# An antibody Fv against ribonuclease VapC

The starting design was an antibody Fv, modelled against the ribonuclease VapC from Actinomycetota with both of its chains on the target.

Target sequence: MIVVDASAAVHLALRDALPRLGPHDAVAPSLLWSETTSAIRHLAWRGDLEQELAERTVRALAEAPIRREPPSSLSLDALRVAARLGWVRTYDAEYLALAERLEVPLLTLDARLSRTARELVGLVPPDSI

Starting design: VH: EVQLLESGGGLVQPGGSLRLSCAASGFTLSDYAMGWVRQAPGKGLEWVSSIRRIDGSTYYADSVKGRFTISRDNSKNTLYLQMNSLRAEDTAVYYCAKALGSLSWGVFGYWGQGTLVTVSS VL: DIQMTQSPSSLSASVGDRVTITCRASQYIYLSLNWYQQKPGKAPKLLIYSADLLQSGVPSRFSGSGSGTDFTLTISSLQPEDFATYYCQQGLKRPITFGQGTKVEIK

The two are predicted to dock like this:
Amino acid sequence: MIVVDASAAVHLALRDALPRLGPHDAVAPSLLWSETTSAIRHLAWRGDLEQELAERTVRALAEAPIRREPPSSLSLDALRVAARLGWVRTYDAEYLALAERLEVPLLTLDARLSRTARELVGLVPPDSI
Amino acid sequence: EVQLLESGGGLVQPGGSLRLSCAASGFTLSDYAMGWVRQAPGKGLEWVSSIRRIDGSTYYADSVKGRFTISRDNSKNTLYLQMNSLRAEDTAVYYCAKALGSLSWGVFGYWGQGTLVTVSS
Amino acid sequence: DIQMTQSPSSLSASVGDRVTITCRASQYIYLSLNWYQQKPGKAPKLLIYSADLLQSGVPSRFSGSGSGTDFTLTISSLQPEDFATYYCQQGLKRPITFGQGTKVEIK
Repeated sequence: MIVVDASAAVHLALRDALPRLGPHDAVAPSLLWSETTSAIRHLAWRGDLEQELAERTVRALAEAPIRREPPSSLSLDALRVAARLGWVRTYDAEYLALAERLEVPLLTLDARLSRTARELVGLVPPDSI
Repeated sequence: EVQLLESGGGLVQPGGSLRLSCAASGFTLSDYAMGWVRQAPGKGLEWVSSIRRIDGSTYYADSVKGRFTISRDNSKNTLYLQMNSLRAEDTAVYYCAKALGSLSWGVFGYWGQGTLVTVSS
Repeated sequence: DIQMTQSPSSLSASVGDRVTITCRASQYIYLSLNWYQQKPGKAPKLLIYSADLLQSGVPSRFSGSGSGTDFTLTISSLQPEDFATYYCQQGLKRPITFGQGTKVEIK
């Protein structure tokens, strides 16, 4: 079992590689789907992604083999994680809080979150997917 | 400065009981995952028990399930291992161990000096 | 359960030698592999965590490598204080499991 963040999920989606998550029993906070949709919209707004591909990518993420965890049980833990790490925002902290709760490593392509995960909850090397 | 001091080891007959204590200083014990690791004379390391930071859930090696109980007293900053129905194969040095960081659980960053438990007739 | 197999179980080496110890996990553990040093009569000491991250205060002659199932601890130039027993440990799943240990002795 691994936790997947938005950076890794978008990367896999754009490469048609989301099915590679199946053997790893991927899980994420509900935040993943709103965060990935926002990230995809940002790419389309910049002209880095055509609208039709953006829509297909969002659909692929909705159908991906990633289990959702309810956000109501995670908010306080994410606040505490962010406070311990000196972070202003709780979004990345939700992924860490879930990884800590489930005692599983985190898959991310974000450099700061990768360093933190590797030293704390554990890191899934991206090349292993 | 993280310090862990185990006590309560000794000689006990088979079927007997002991309670090990681990006095922690330099950190708040409830902020970290904690565990017990043992080493039989001339043998390797064996994980015995852990207690989670996040919810205080407890976990045990199959060899000790139903006989050993890990607990903590946050007011005394002390970890305990209650050992019941002791067997000869429980003879070991018992180490108290602290997780490396507050979000980690599978990395034993700091260890006490150990306390010897001898189970013999 | 994830079984950890170390190789060799013991070795003899001289000061200045390059020493390599291997550890194999029976299941895929990503980077969740730690290395400990234990001297006679002493508690274990964390050397390396997350396969290749050095613990604070550990000399740079110690290095770790590997991912997945195959991991290596390397001592680039063995020092007198490095004669000890070394353990690998997986931290991915309960039960937490250690390798059998590798004793590094004076040749």

Everything said here about binding, structures and rankings alike, came from computer prediction rather than measurement. Residues are numbered sequentially along each chain, not by an antibody scheme.

Heavy-chain R52 and light-chain R94 formed salt bridges with target E103, and heavy-chain R53 with target E100. Heavy-chain L103 lay against target V81 and L120, while light-chain Y30 settled among target I2, H24, P105, V124 and P125. Each candidate was built on the best design so far, the incumbent, and compared with it.

## The light-chain and heavy-chain loops

The first candidate, light-chain Y28->W, ranked lower than the start. The tyrosine had rested on target S128. With tryptophan the complex could not be placed reliably, and that modest contact hardly explains why.

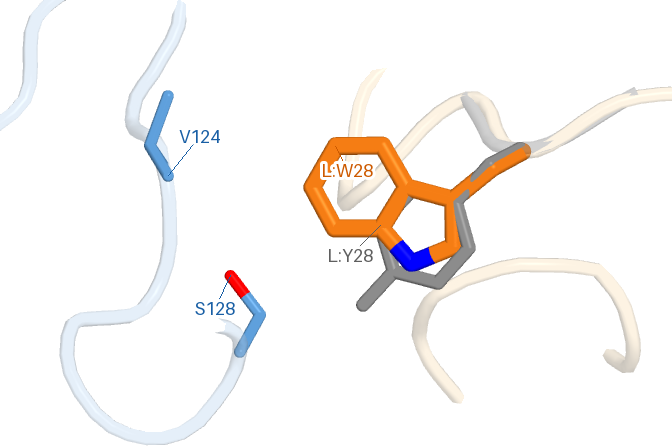
Light-chain Y28->W overlaid on the earlier pose near target V124 and S128, with the old side chain gray, the new one orange and target residues blue. Each close-up shows one of several predicted models, with close polar atoms joined by dashes; the text goes by what most predictions agree on, which may be fewer bonds.

Heavy-chain D31->F/R52->E also ranked lower. D31 had paired with target R84, while R52 had bridged to target E103 and hydrogen-bonded to the backbone of E100 and R101. No dependable pose emerged. A glutamate facing a glutamate suggests repulsion, though either change could have been responsible.

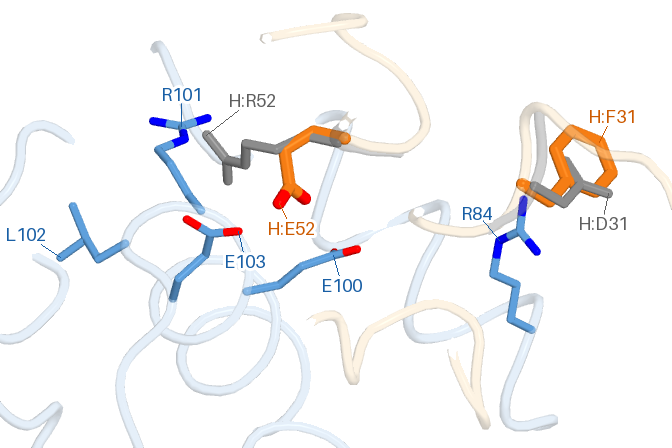
Heavy-chain D31->F/R52->E overlaid on the earlier pose, with target R84, E100, R101 and E103.

With heavy-chain L103->F, the design ranked lower. Leucine had made hydrophobic contact with target V81 and L120. A rigid ring may fit that surface less well, but the predicted arrangement was too uncertain to tell.

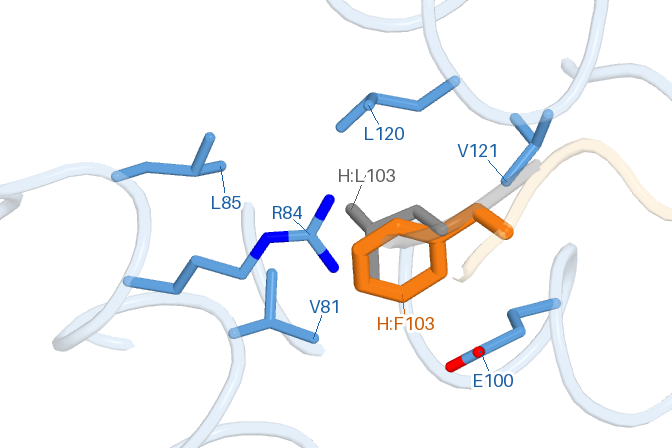
Heavy-chain L103->F among target V81, R84, L85 and L120.

Light-chain Y30->L/S50->R ranked below the incumbent. Besides its broad packing, Y30 had hydrogen-bonded to target H24, which a leucine side chain cannot do. S50 had bonded to the backbone of target R118, where arginine would bring bulk and a like charge. Without a trustworthy pose, both explanations remained guesses.

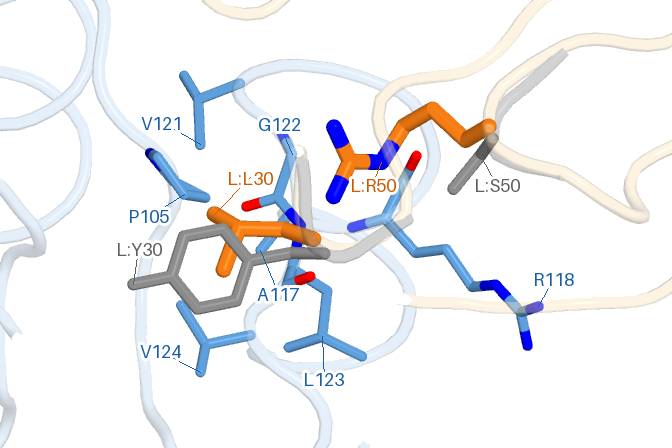
Light-chain Y30->L/S50->R overlaid on the earlier pose, with target P105, R118 and V124.

Next came heavy-chain D31->S/R53->L, which ranked lower. It removed a positive charge close to target R84, but also the charges that had paired D31 with target R84 and R53 with target E100. The binding geometry was unresolved; perhaps the lost attractions outweighed the relief.

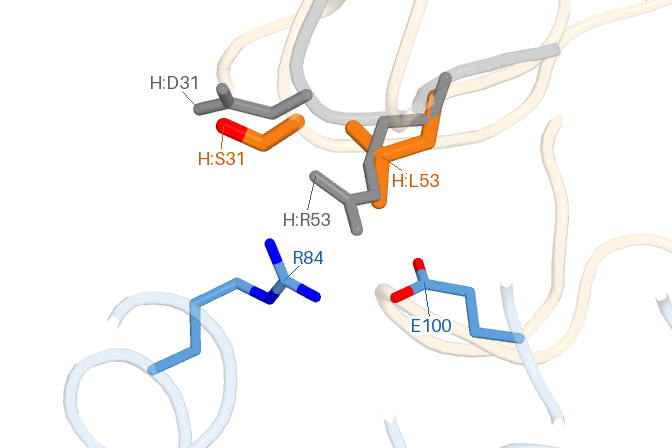
Heavy-chain D31->S/R53->L beside target R84 and E100.

## The backbone at target L123 and the acidic patch

Light-chain L31->N ranked higher and became the incumbent. Leucine had leaned against target L123 and P125. Asparagine kept those contacts and added a hydrogen bond to the L123 backbone, although light-chain Y30 lost touch with target P125. A small amide probably suited this spot because it could satisfy a polar backbone group that leucine could only cover.

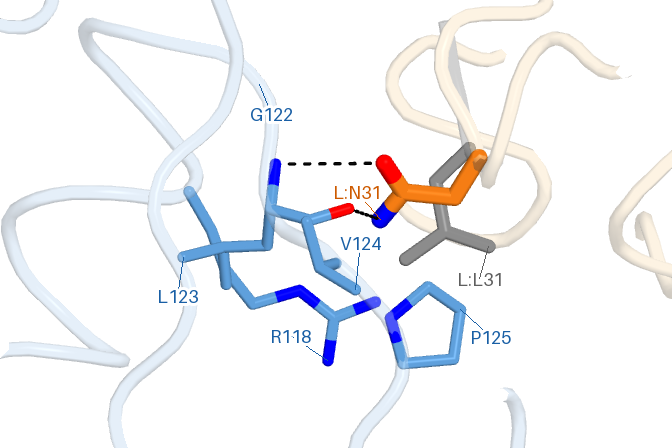
Light-chain L31->N with target G122, L123, V124 and P125.

Built on that design, heavy-chain R52->D/light-chain R94->N ranked far lower. Both arginines had formed salt bridges with target E103, and now one position was acidic and the other neutral. The Fv found no convincing placement, consistent with E103 needing positive partners, although the changes were not tested separately.

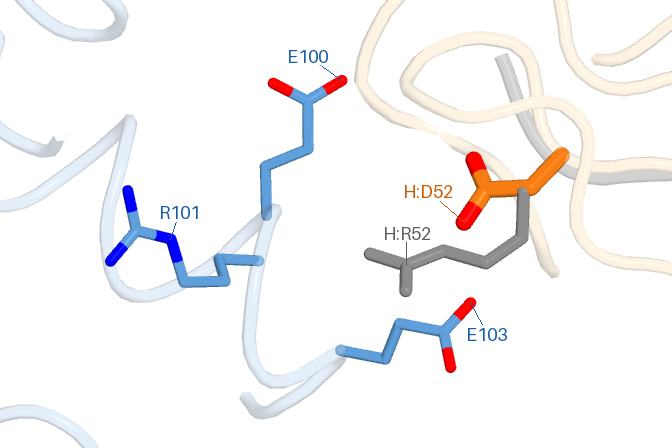
Heavy-chain R52->D overlaid on the earlier pose, with target E100, R101 and E103.

Light-chain N31->Y sent the ranking far lower. It gave up the amide that had bonded to the backbone of target L123, and left the pose uncertain. Since both leucine and asparagine had fitted here, tyrosine may simply have been too large.

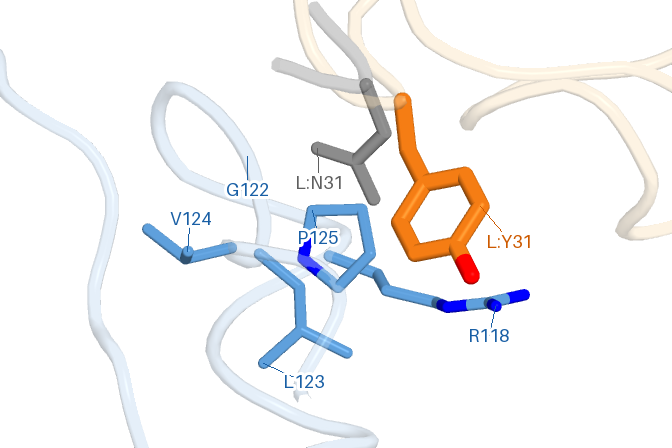
Light-chain N31->Y with target R118, L123 and P125.

The candidate carrying heavy-chain R53->E/light-chain L53->Y ranked far lower too. The arginine had paired with target E100, and the leucine had touched target R118. Glutamate might suit nearby target R84, yet would be expected to repel E100. No reliable structure was available to distinguish that effect from the added bulk of tyrosine.

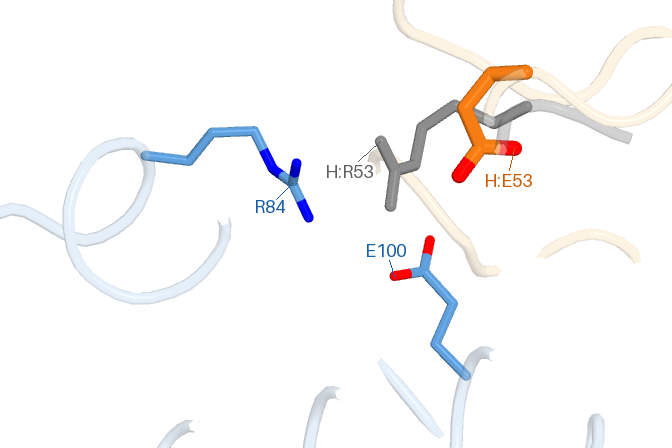
Heavy-chain R53->E overlaid on the earlier pose, with target R84 and E100.

## The surface at target P105 and G122

Light-chain Y28->S/S32->L ranked far higher, and both changes joined N31 in the incumbent. Y28 had only grazed target S128, and its replacement made no lasting contact. S32 had just brushed target G122, whereas leucine sat against both P105 and G122.

The interface shifted elsewhere as well. Heavy-chain L100 met target R118, and the backbones of heavy-chain S102 and L103 gained hydrogen bonds to target E119. Meanwhile, light-chain N31 lost its packing against target L123, as did light-chain L53 against target R118. Filling the space beside the proline and glycine may have seated the Fv better, but removing the tyrosine could also have contributed.

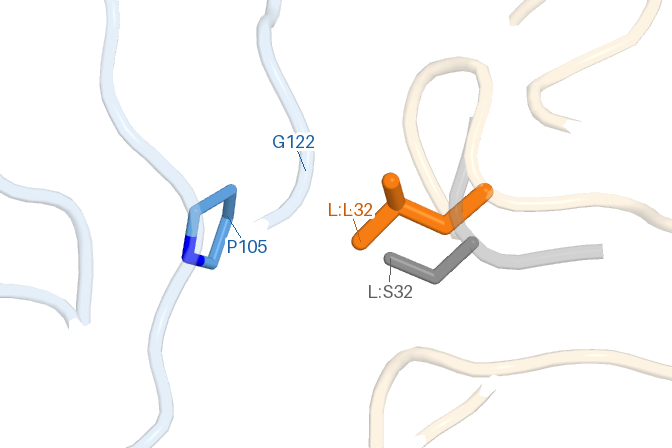
Light-chain S32->L with target P105 and G122.

## The hydrophobic contacts of CDR-H3 and CDR-L1

Against this incumbent, heavy-chain R53->G/L103->F ranked far lower. Glycine removed the side chain that had bridged to target E100. Phenylalanine replaced a leucine that touched target V81 and L120 and made backbone-to-backbone hydrogen bonds with E119 and V121. The prediction settled on no clear pose, so the cost could not be divided between them.

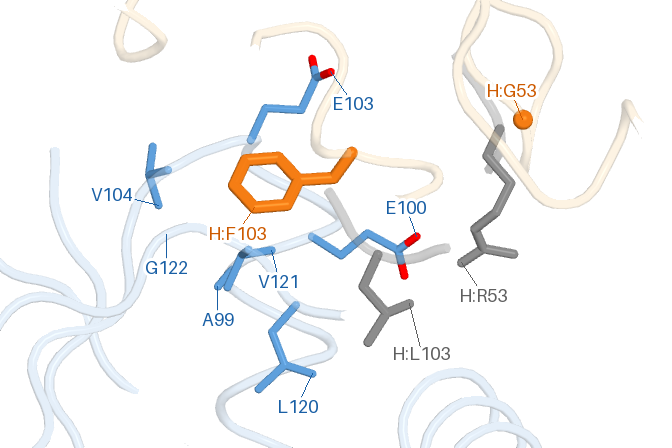
Heavy-chain R53->G/L103->F overlaid on the earlier pose, with target E100, E103, L120 and V121.

Heavy-chain L103->Y ranked lower. The ring kept leucine's packing partners and reached target R84, L85, E100 and E119, while heavy-chain D31 regained its salt bridge with target R84. The backbone bond to target E119 survived, but the one to V121 disappeared. Wider contact apparently did not make up for poorer backbone pairing.

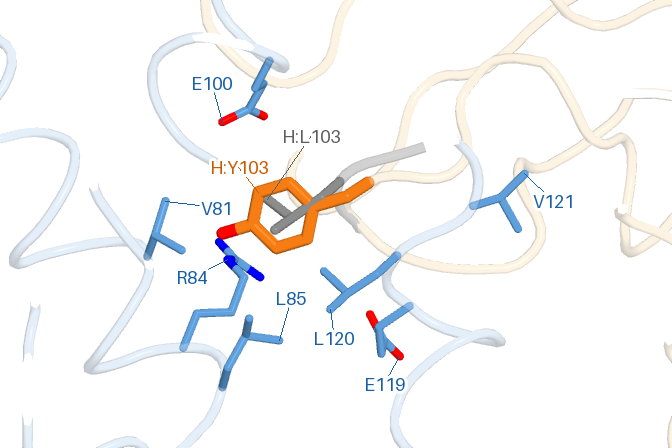
Heavy-chain L103->Y among target V81, R84, L85, E100, E119, L120 and V121.

Light-chain L32->M ranked about level with the incumbent, so leucine stayed. Methionine covered the same target residues, P105 and G122, suggesting that either medium-sized hydrophobic side chain could fill the space.

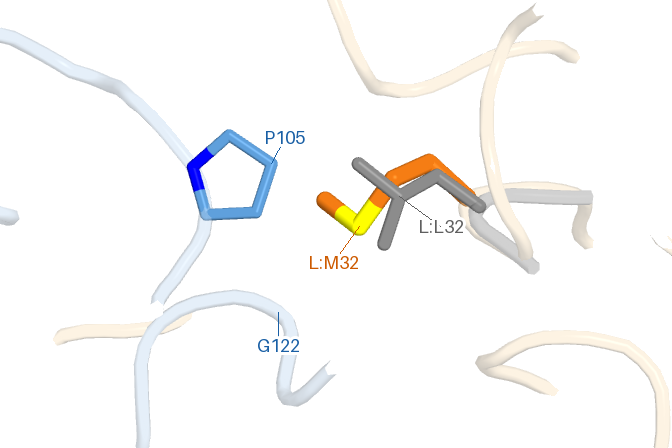
Light-chain L32->M with target P105 and G122.

For heavy-chain L103->F/S104->T, the ranking was far lower. Phenylalanine spread onto target R84, L85 and E100 and, like tyrosine, lost the backbone bond to V121. S104 had only skimmed target R118 through V121, whereas threonine pressed against L120 and V121. Together, the larger side chains may have pushed the loop out of its preferred position.

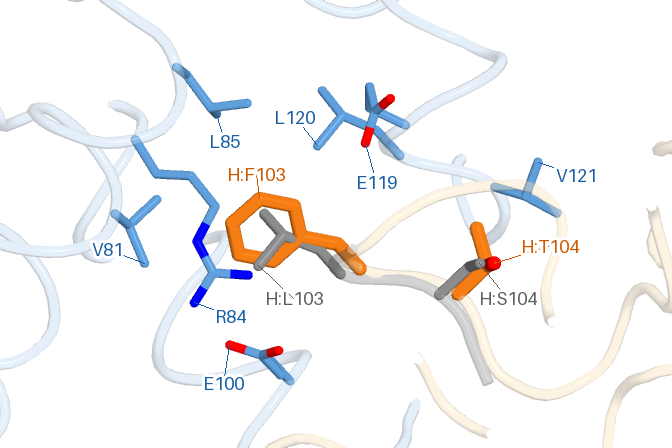
Heavy-chain L103->F/S104->T with target V81, L85, E119, L120 and V121.

Heavy-chain L103->Q likewise ranked far lower. Glutamine hydrogen-bonded to target E100 and still touched L120, but lost the contact with V81 and the backbone bonds to E119 and V121. Its polar end may have drawn the residue away from leucine's seat.

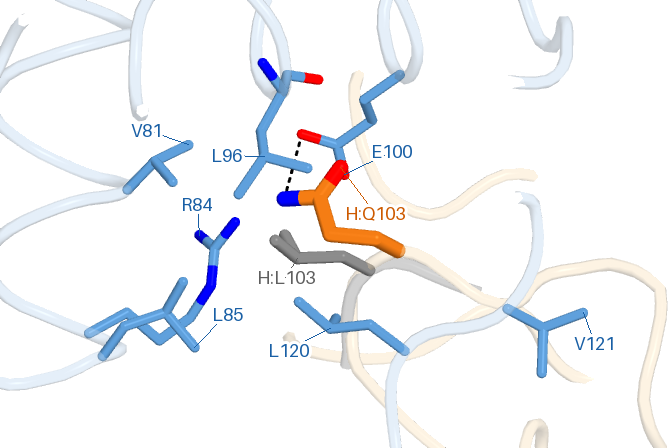
Heavy-chain L103->Q among target V81, E100, L120 and V121.

## The whole interface

The best design carried light-chain Y28->S/L31->N/S32->L with an unchanged heavy chain. It ranked far higher than the start, and its interface was predicted with confidence.

Final design: VH: EVQLLESGGGLVQPGGSLRLSCAASGFTLSDYAMGWVRQAPGKGLEWVSSIRRIDGSTYYADSVKGRFTISRDNSKNTLYLQMNSLRAEDTAVYYCAKALGSLSWGVFGYWGQGTLVTVSS VL: DIQMTQSPSSLSASVGDRVTITCRASQSIYNLLNWYQQKPGKAPKLLIYSADLLQSGVPSRFSGSGSGTDFTLTISSLQPEDFATYYCQQGLKRPITFGQGTKVEIK

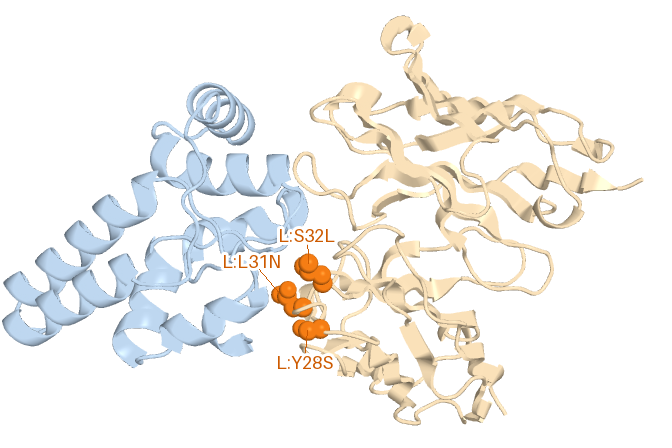
The final complex, with the target pale blue, the binder pale orange and the side chains that differ from the start as orange spheres.

So what did this target want from a binder? On the light chain, the predictions favored a small hydrogen-bonding asparagine at 31 for the backbone of target L123, and leucine or methionine at 32 against target P105 and G122. Alongside these, light-chain 28 needed no aromatic ring, while light-chain Y30 supplied broad packing and a hydrogen bond to target H24.

They also favored keeping arginines at heavy-chain 52 and 53 and light-chain 94, facing target E100 and E103, though that evidence came only from paired changes. At heavy-chain 103 they preferred leucine, which met target V81 and L120 while its backbone paired with E119 and V121.

What they disfavored was neutralizing or reversing those positive charges, placing a bulky ring at light-chain 31, or putting an aromatic residue or glutamine at heavy-chain 103, even when the replacement touched more of the target.